Nanobody substitutions against a TIGR03067 domain-containing protein

Target, from a Bacteroidota bacterium: MKLDGSWNAVDAQLGGQHIDEQYISEITLVVQNDNYESIFGGKIDKGTVKYFPYSIPMAVDMAATEGPNSGKIIKAIYKSSGGYLFVCYNITEGDRPKTFVSTPENQFYLVRYKRAQK

Starting nanobody: QVQLQESGGGLVQAGDSLRLSCAASGRTSGIMIMGWFRQAPGKEREFVAASGVNTKYADSVKGRFTISRNNAKNTVYLQMNSLKPEDTAVYYCVAARYIGVNITPDESFYDYWGQGTQVTVSS

Computed backbone of the complex, before any changes:
């Protein structure tokens, strides 16, 4: 499974705290041809994706080449469930998440995306 | 829709310490980076320090200043030790909505700015 498409967040958690609904509409992910664009708070990161589809959970690395995270690799896991895409990112440059759980202790960024309508 | 209120500025002598505080109020959900800029008389504003997932300091303050946060109170602190006359400036609290590891010194990255608090270091 690849992430290709345009994705709008329907909810998100950072460090176990839900992102205010007013800011959820500003959270998007676009993936095309192993390139990504991720937006939060009007700030844009762009880069490349590398998939590990046989990992359990399925995993992806997002290597930022443009934007505030340029030069960093964000390690994440992903799954499709109930018509939604779930992505759990470790935004600290630490180890890849093993579960889709965001807590104050792990500071994971967990997003539930819906595919954007054309 | 976010207000930043600085406190703790004042007049001190070289070698002294000060602790600045900045409390964020309003719609603070998603503010992951808080920090400080300063502007000395007749000079450009410059980055001092910021704290998010990581912490970054300007080279001129490394080892003397320590940034810390109380996330439950949406408050950032700047402990300023071994103050020099060159540290004399208005110190501005800043905040940004961003998710990532890097902290940038660029002013345009920061969405919210406080009114500033004066720090004066006499020789």
């Amino acid at each position: 499974m690849k992430l290709d498409g345009s994705w709008n967040a329907v909810d998100a958690q950072l460090g176990g705290q839900h992102i205010d609904e007013q800011y959820i509409s500003e959270i998007t992910l676009v993936v095309q041809n192993d390139n990504y664009e991720s937006i939060f708070g009007g700030k844009i990161d762009k880069g490349t994706v590398k998939y590990f589809p046989y990992s359990i959970p399925m995993a992806v690395d997002m290597a930022a080449t443009e934007g505030p995270n340029s030069g960093k690799i964000i390690k994440a896991i992903y799954k499709s469930s109930g018509g939604y895409l779930f992505v759990c990112y470790n935004i600290t440059e630490g180890d890849r998440p093993k579960t889709f759980v965001s807590t104050p202790e792990n500071q994971f960024y967990l997003v539930r995306y819906k595919r954007a309508q054309k | 829709q976010v207000q930043l209120q600085e406190s703790g500025g004042g007049l001190v002598q070289a070698g002294d310490s000060l602790r600045l505080s900045c409390a964020a109020s309003g719609r603070t959900s998603g503010i992951m980076i808080m920090g400080w800029f300063r502007q000395a008389p007749g000079k450009e504003r410059e980055f001092v320090a910021a704290s998010g997932v990581n912490t970054k300091y300007a080279d001129s303050v490394k080892g003397r200043f320590t940034i810390s946060r109380n996330n439950a109170k949406n408050t950032v602190y700047l402990q300023m030790n071994s103050l020099k006359p060159e540290d004399t400036a208005v110190y501005y609290c800043v905040a940004a909505r961003y998710i990532g590891v890097n902290i940038t010194p660029d002013e345009s990255f920061y969405d919210y700015w406080g009114q500033g608090t004066q720090v004066t270091v006499s020789s």

The site on the target combined hydrophobic residues, including Leu14, Ile19, Tyr23, Ile27, Phe40 and Ile91, with charged ones such as Asp20, Glu26, Lys43, Asp45 and Glu93, and a loop running through Pro68, Asn69 and Ser70. The nanobody approached it with its three variable loops, CDR1, CDR2 and CDR3. Residues were numbered sequentially along each chain, without an antibody numbering scheme.

All structures and outcomes were computed, not measured: each effect came from comparing predicted interfaces. Every step altered the nanobody and was judged against the running best, initially the starting design.

Step 1, Asp111Ser in CDR3, was predicted to bind much more weakly. Asp111 had formed a salt bridge with the target's Lys43, and the variant could not be placed with confidence. Serine is short and uncharged, so losing that charge pair was the likely cause.

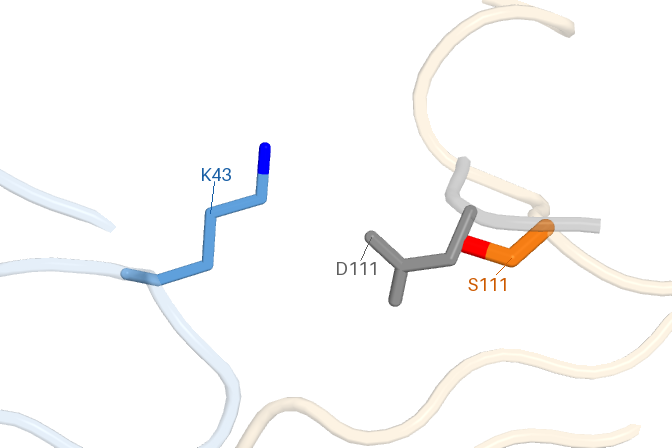
Asp111Ser near Lys43, with the old side chain in gray, the new one in orange and target residues in blue. Dashes in these pictures mark polar contacts in a single prediction; the text goes by what most predictions agree on, which may be fewer bonds.

Step 2 combined Arg27Tyr and Ser29Asp in CDR1, Val53Ala in CDR2 and Asn102His in CDR3, and predicted binding became far weaker. The original residues had touched, respectively, the target's Gln22, Asp20, Ile91 and Thr92, and the Pro68 loop. No dependable pose emerged, and no single substitution could be blamed.

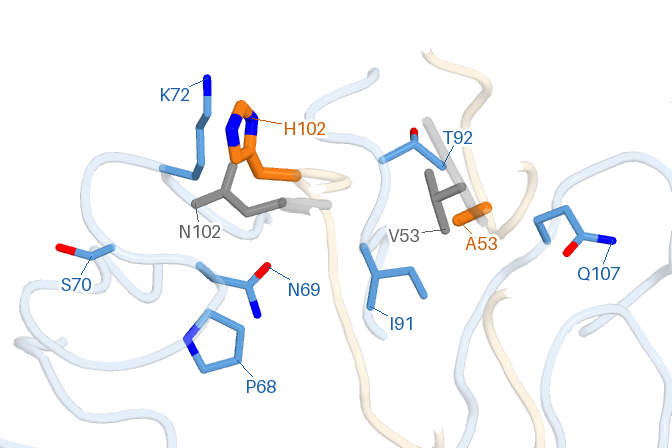
Asn102His and Val53Ala with the target's Pro68 to Ser70, Lys72, Ile91 and Thr92.

In step 3, Asn102Gln alone was predicted to bind more weakly. Asn102 had hydrogen-bonded to the backbone of the target's Pro68 and Ser70 and lain against Asn69 and Lys72. Glutamine keeps the amide but is one carbon longer, which may have spoiled that geometry in this design, although the pose was too uncertain to tell.

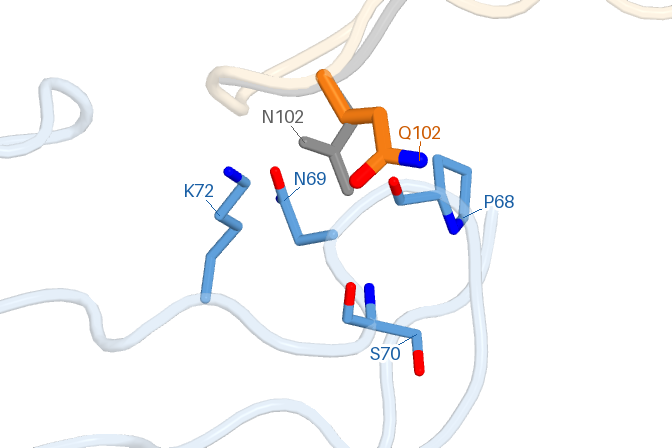
Asn102Gln beside the target's Pro68, Asn69, Ser70 and Lys72.

Step 4 tried Gly100Tyr in CDR3, which was also expected to bind more weakly. Gly100 had only grazed the target's Asn69 and Ile91. The variant had no reliable placement; perhaps the ring lacked room, or the loop needed a backbone shape that glycine adopts most easily.

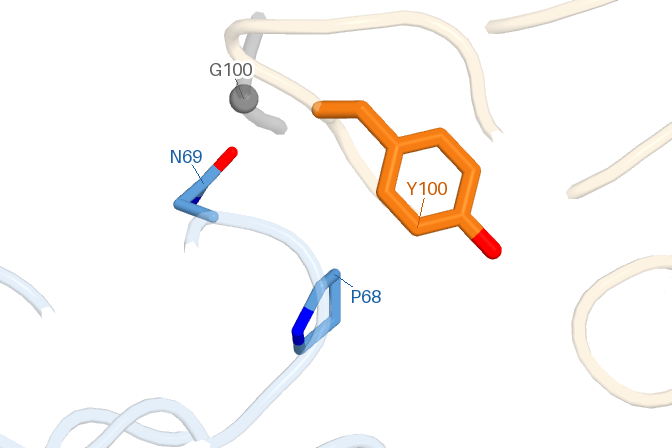
Gly100Tyr near the target's Pro68 and Asn69.

Step 5 brought together Arg27Asn, Tyr98Glu, Gly100Glu and Asn102Phe, giving much weaker predicted binding. Tyr98, in CDR3, had rested on the target's Lys43, Asp45 and Pro68 and hydrogen-bonded to Asp45 and Asn69. Glutamate there might be repelled by Asp45, but with several changes and an unresolved pose, the cause stayed open.

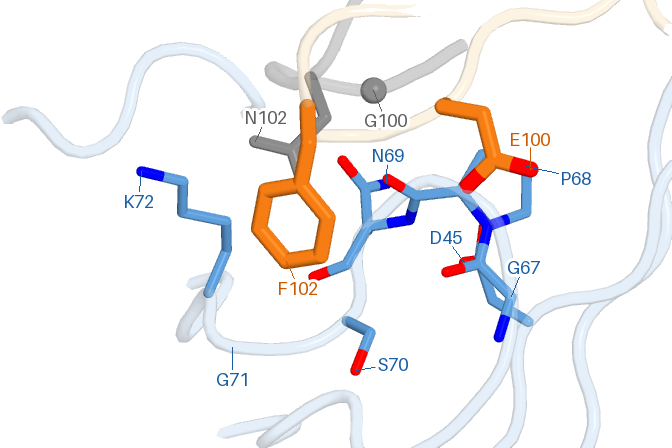
Asn102Phe and Gly100Glu, laid onto the earlier design's pose, near the target's Asp45 and Gly67 to Lys72.

With Asn102Arg in step 6, the nanobody was predicted to bind more weakly. Its position on the target became uncertain. A long, positive side chain plausibly suited the target's Pro68 loop and neighboring Lys72 less well than the compact, neutral amide had.

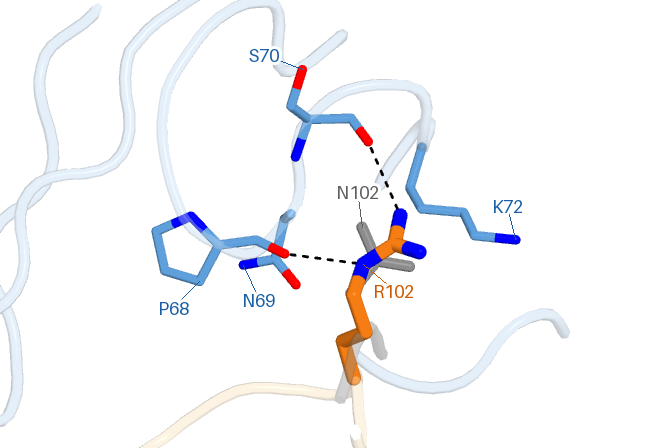
Asn102Arg with the target's Pro68, Asn69, Ser70 and Lys72.

Step 7, Tyr98Asp, was predicted to bind far more weakly, and no convincing complex was found. Tyrosine had supplied both a broad surface for the target's Lys43 and Pro68 and hydrogen bonding to Asp45 and Asn69. Aspartate lacks that size and reach, and probably brought an unwelcome negative charge toward Asp45.

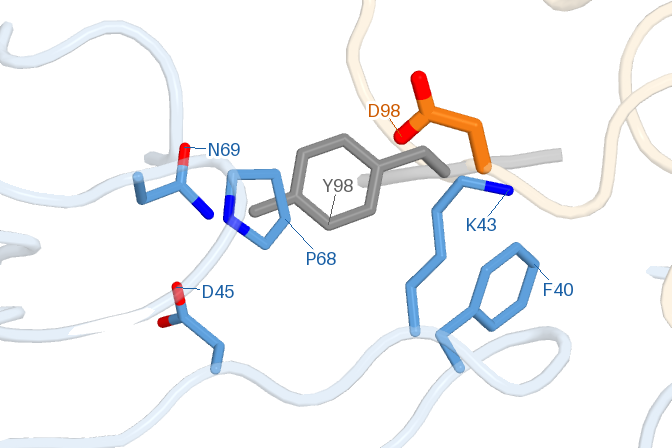
Tyr98Asp among the target's Phe40, Lys43, Asp45, Pro68 and Asn69.

Step 8 made Phe109Ser in CDR3, and the modelled binding weakened. Phe109 had leaned on the target's Lys43 and Pro68, with its backbone hydrogen-bonded to Lys43. The new pose was unreliable, but serine could in principle keep the backbone bond, which pointed to the missing ring.

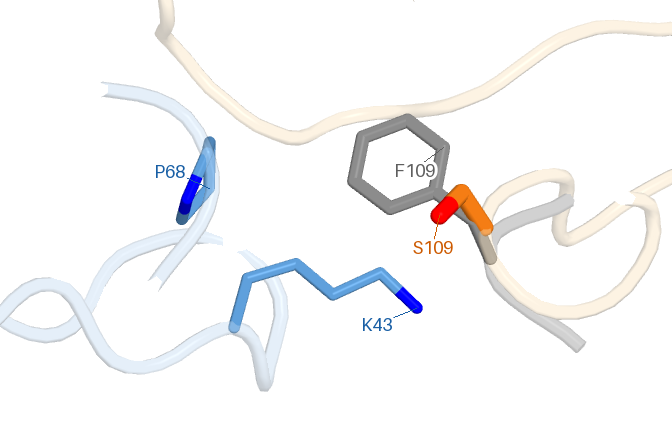
Phe109Ser beside the target's Lys43 and Pro68.

Step 9 joined Arg27Ser, Ser29Asn and Gly30Asp in CDR1 with Tyr98Asp, and was expected to bind much more weakly. Gly30 had sat at the edge of the target's Ile19 and Phe40, and the variant had no trustworthy pose. Since Tyr98Asp alone had caused a large predicted loss, little could be learned about the CDR1 changes.

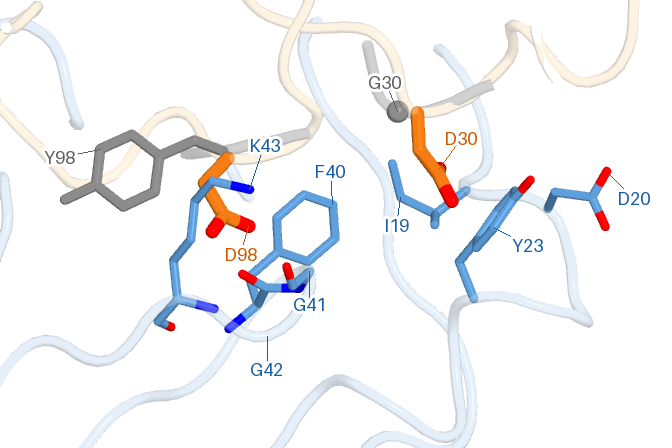
Tyr98Asp and Gly30Asp, laid onto the earlier design's pose, near the target's Ile19, Asp20, Tyr23 and Phe40 to Lys43.

For Phe109Ile in step 10, the prediction was weaker binding. Here too the complex was poorly defined. Taken with the serine result, this suggested that hydrophobicity alone was insufficient, and that a flat ring fitted the target's Lys43 and Pro68 better than a branched chain.

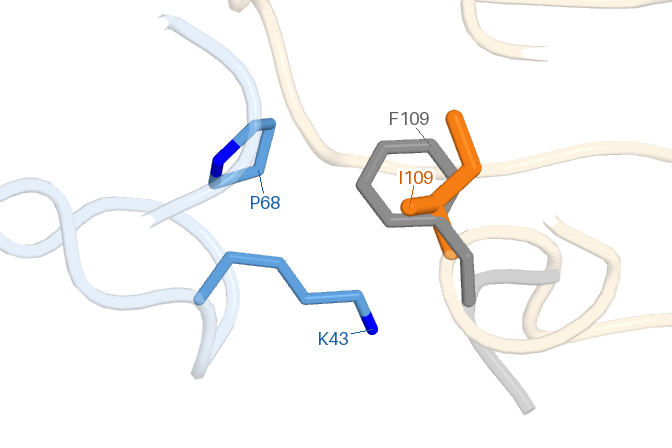
Phe109Ile against the target's Lys43 and Pro68.

Step 11, Ser29Glu, was predicted to bind more weakly. Ser29 had touched the target's Asp20 and hydrogen-bonded to its backbone. A longer, acidic side chain could have been repelled there, though no firm pose was available to show it.

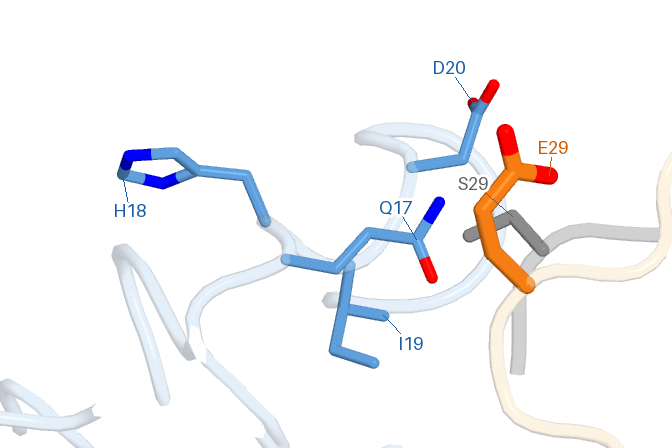
Ser29Glu near the target's Gln17, His18, Ile19 and Asp20.

Step 12, Arg97Phe in CDR3, was predicted to bind more tightly and became the running best. Arginine had contacted and hydrogen-bonded to the target's Tyr23. Phenylalanine gave up that bond but packed against Tyr23, Ile27 and Phe40, keeping the backbone hydrogen bond to Lys43. This hydrophobic patch apparently preferred a nonpolar ring. Elsewhere, the nanobody's Tyr98 reached Phe40, while its Ile99 left Leu14.

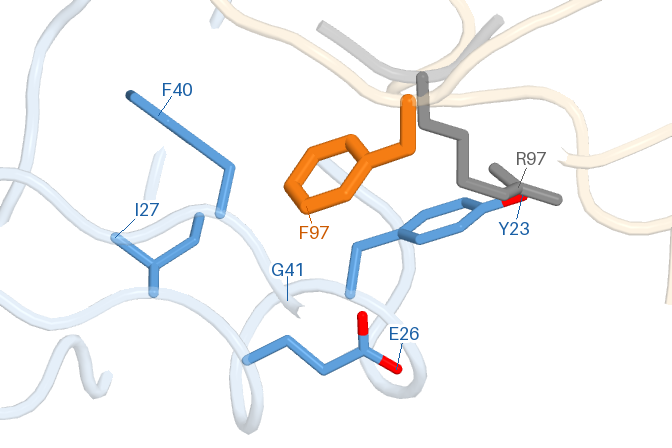
Arg97Phe with the target's Tyr23, Glu26, Ile27 and Phe40.

In step 13, Gly100Ala weakened predicted binding. Like glycine, alanine merely brushed the target's Asn69 and Ile91. Nearby, however, the nanobody's Phe97 lost Ile27 and its Tyr98 lost a hydrogen bond to the Asn69 backbone, although its Ile99 gained one to Asn69. Even a methyl group seemed to disturb the loop, in keeping with the tyrosine result.

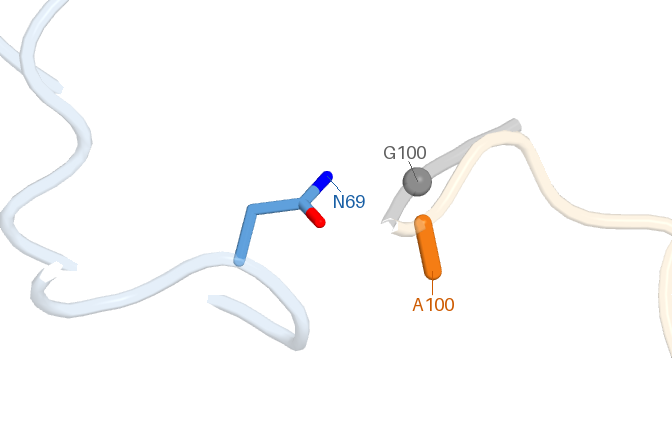
Gly100Ala beside the target's Asn69.

Step 14 tried Phe97Trp, which was computed to bind more weakly. Tryptophan kept the target's Tyr23 and Ile27 but exchanged Phe40 for Ile19, and the nanobody's Ser29 lost contacts with Ile19 and Asp20. The larger ring probably fitted the patch less well and nudged CDR1.

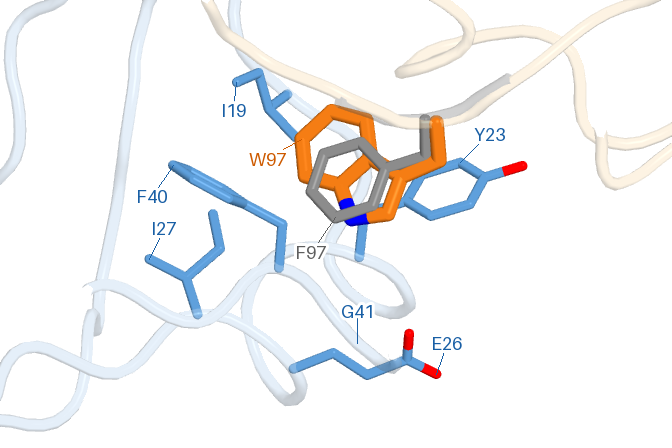
Phe97Trp among the target's Ile19, Tyr23, Ile27 and Phe40.

Step 15, Gly52Gln in CDR2, gave tighter predicted binding and was carried forward. Glycine had made no lasting contact, whereas glutamine lay against the target's Leu14. The nanobody's Ile31 also gained Leu14 and Ile19, and its Ser29 moved from Ile19 to Tyr23, while its Arg27 lost a salt bridge to Asp20. Better coverage of the hydrophobic surface around Leu14 likely outweighed that loss.

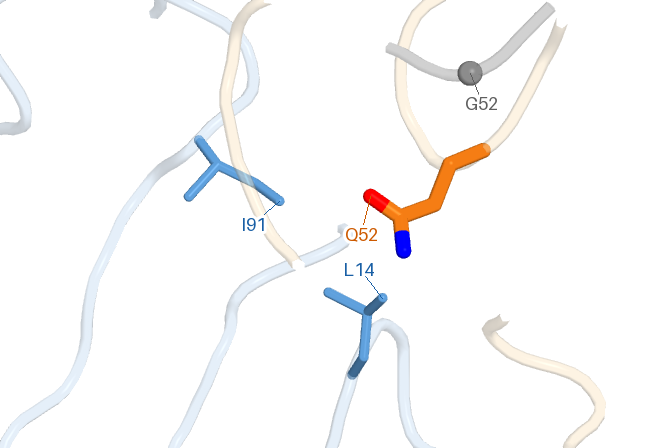
Gly52Gln near the target's Leu14 and Ile91.

Step 16 restored arginine with Phe97Arg, and the design was predicted to bind far more weakly. Arg97 kept the target's Tyr23 and formed a salt bridge with Glu26, but abandoned Ile27 and Phe40. The nanobody's Tyr98 also stopped packing against Asp45. The new charge pair apparently could not replace the hydrophobic contacts.

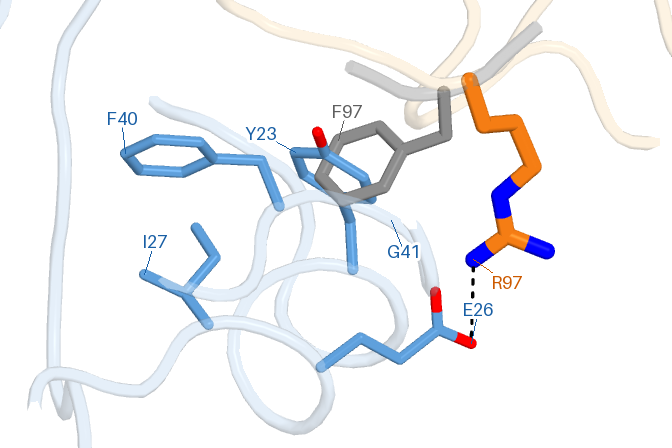
Phe97Arg with the target's Tyr23, Glu26, Ile27 and Phe40.

Step 17 combined Ile31Val, Asn54Arg, Asn102Gln and Asp106Arg; it was predicted to bind more tightly and became the running best. In CDR1, Val31 kept the target's Leu14 and Ile19 and added Gln17. In CDR2, Arg54 traded a hydrogen bond to the Ile91 backbone for a salt bridge with Glu93. In CDR3, Gln102 held Pro68 and Lys72 but lost Asn69 and Ser70, and position 106 had no steady contact before or after. No substitution could be credited alone. Asn102Gln, unfavorable in step 3, was either tolerated in this setting or offset by its companions.

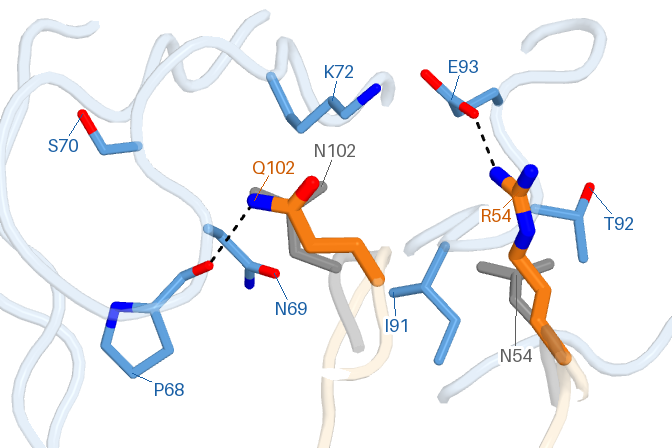
Asn102Gln and Asn54Arg with the target's Pro68 to Ser70, Lys72 and Ile91 to Glu93.

That design was the best overall, carrying Ile31Val, Gly52Gln, Asn54Arg, Arg97Phe, Asn102Gln and Asp106Arg. Its interface was modelled with confidence, and it was predicted to bind far more tightly than the start.

Final nanobody: QVQLQESGGGLVQAGDSLRLSCAASGRTSGVMIMGWFRQAPGKEREFVAASQVRTKYADSVKGRFTISRNNAKNTVYLQMNSLKPEDTAVYYCVAAFYIGVQITPRESFYDYWGQGTQVTVSS

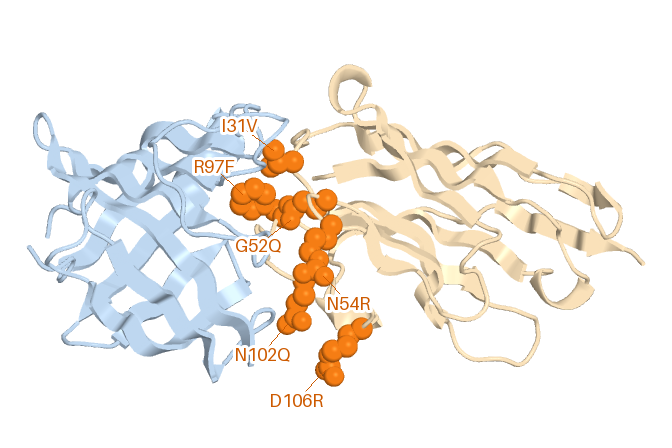
The final complex, with the target in pale blue, the nanobody in pale orange and side chains that differ from the start as orange spheres.

The predictions favored an interface carried mainly by the nanobody's CDR3. They preferred phenylalanine at 97 for the target's Tyr23, Ile27 and Phe40, tyrosine at 98 for Asp45 and Asn69, glycine at 100, phenylalanine at 109 against Lys43 and Pro68, and aspartate at 111 paired with Lys43. The nanobody's Ile99 and Val101 added hydrophobic contacts but were never varied, and position 102 carried an amide in every running best. Outside CDR3, glutamine at 52 was favored against the target's Leu14, while arginine at 54 opposite Glu93 had support only in combination.

The predictions argued against acidic residues at nanobody positions 29 and 98, against adding a side chain at 100, and against removing the ring at 109 or the charge at 111. They also disfavored arginine at 102, and arginine or tryptophan at 97, where a nonpolar ring of the right size did better than either a salt bridge or extra bulk.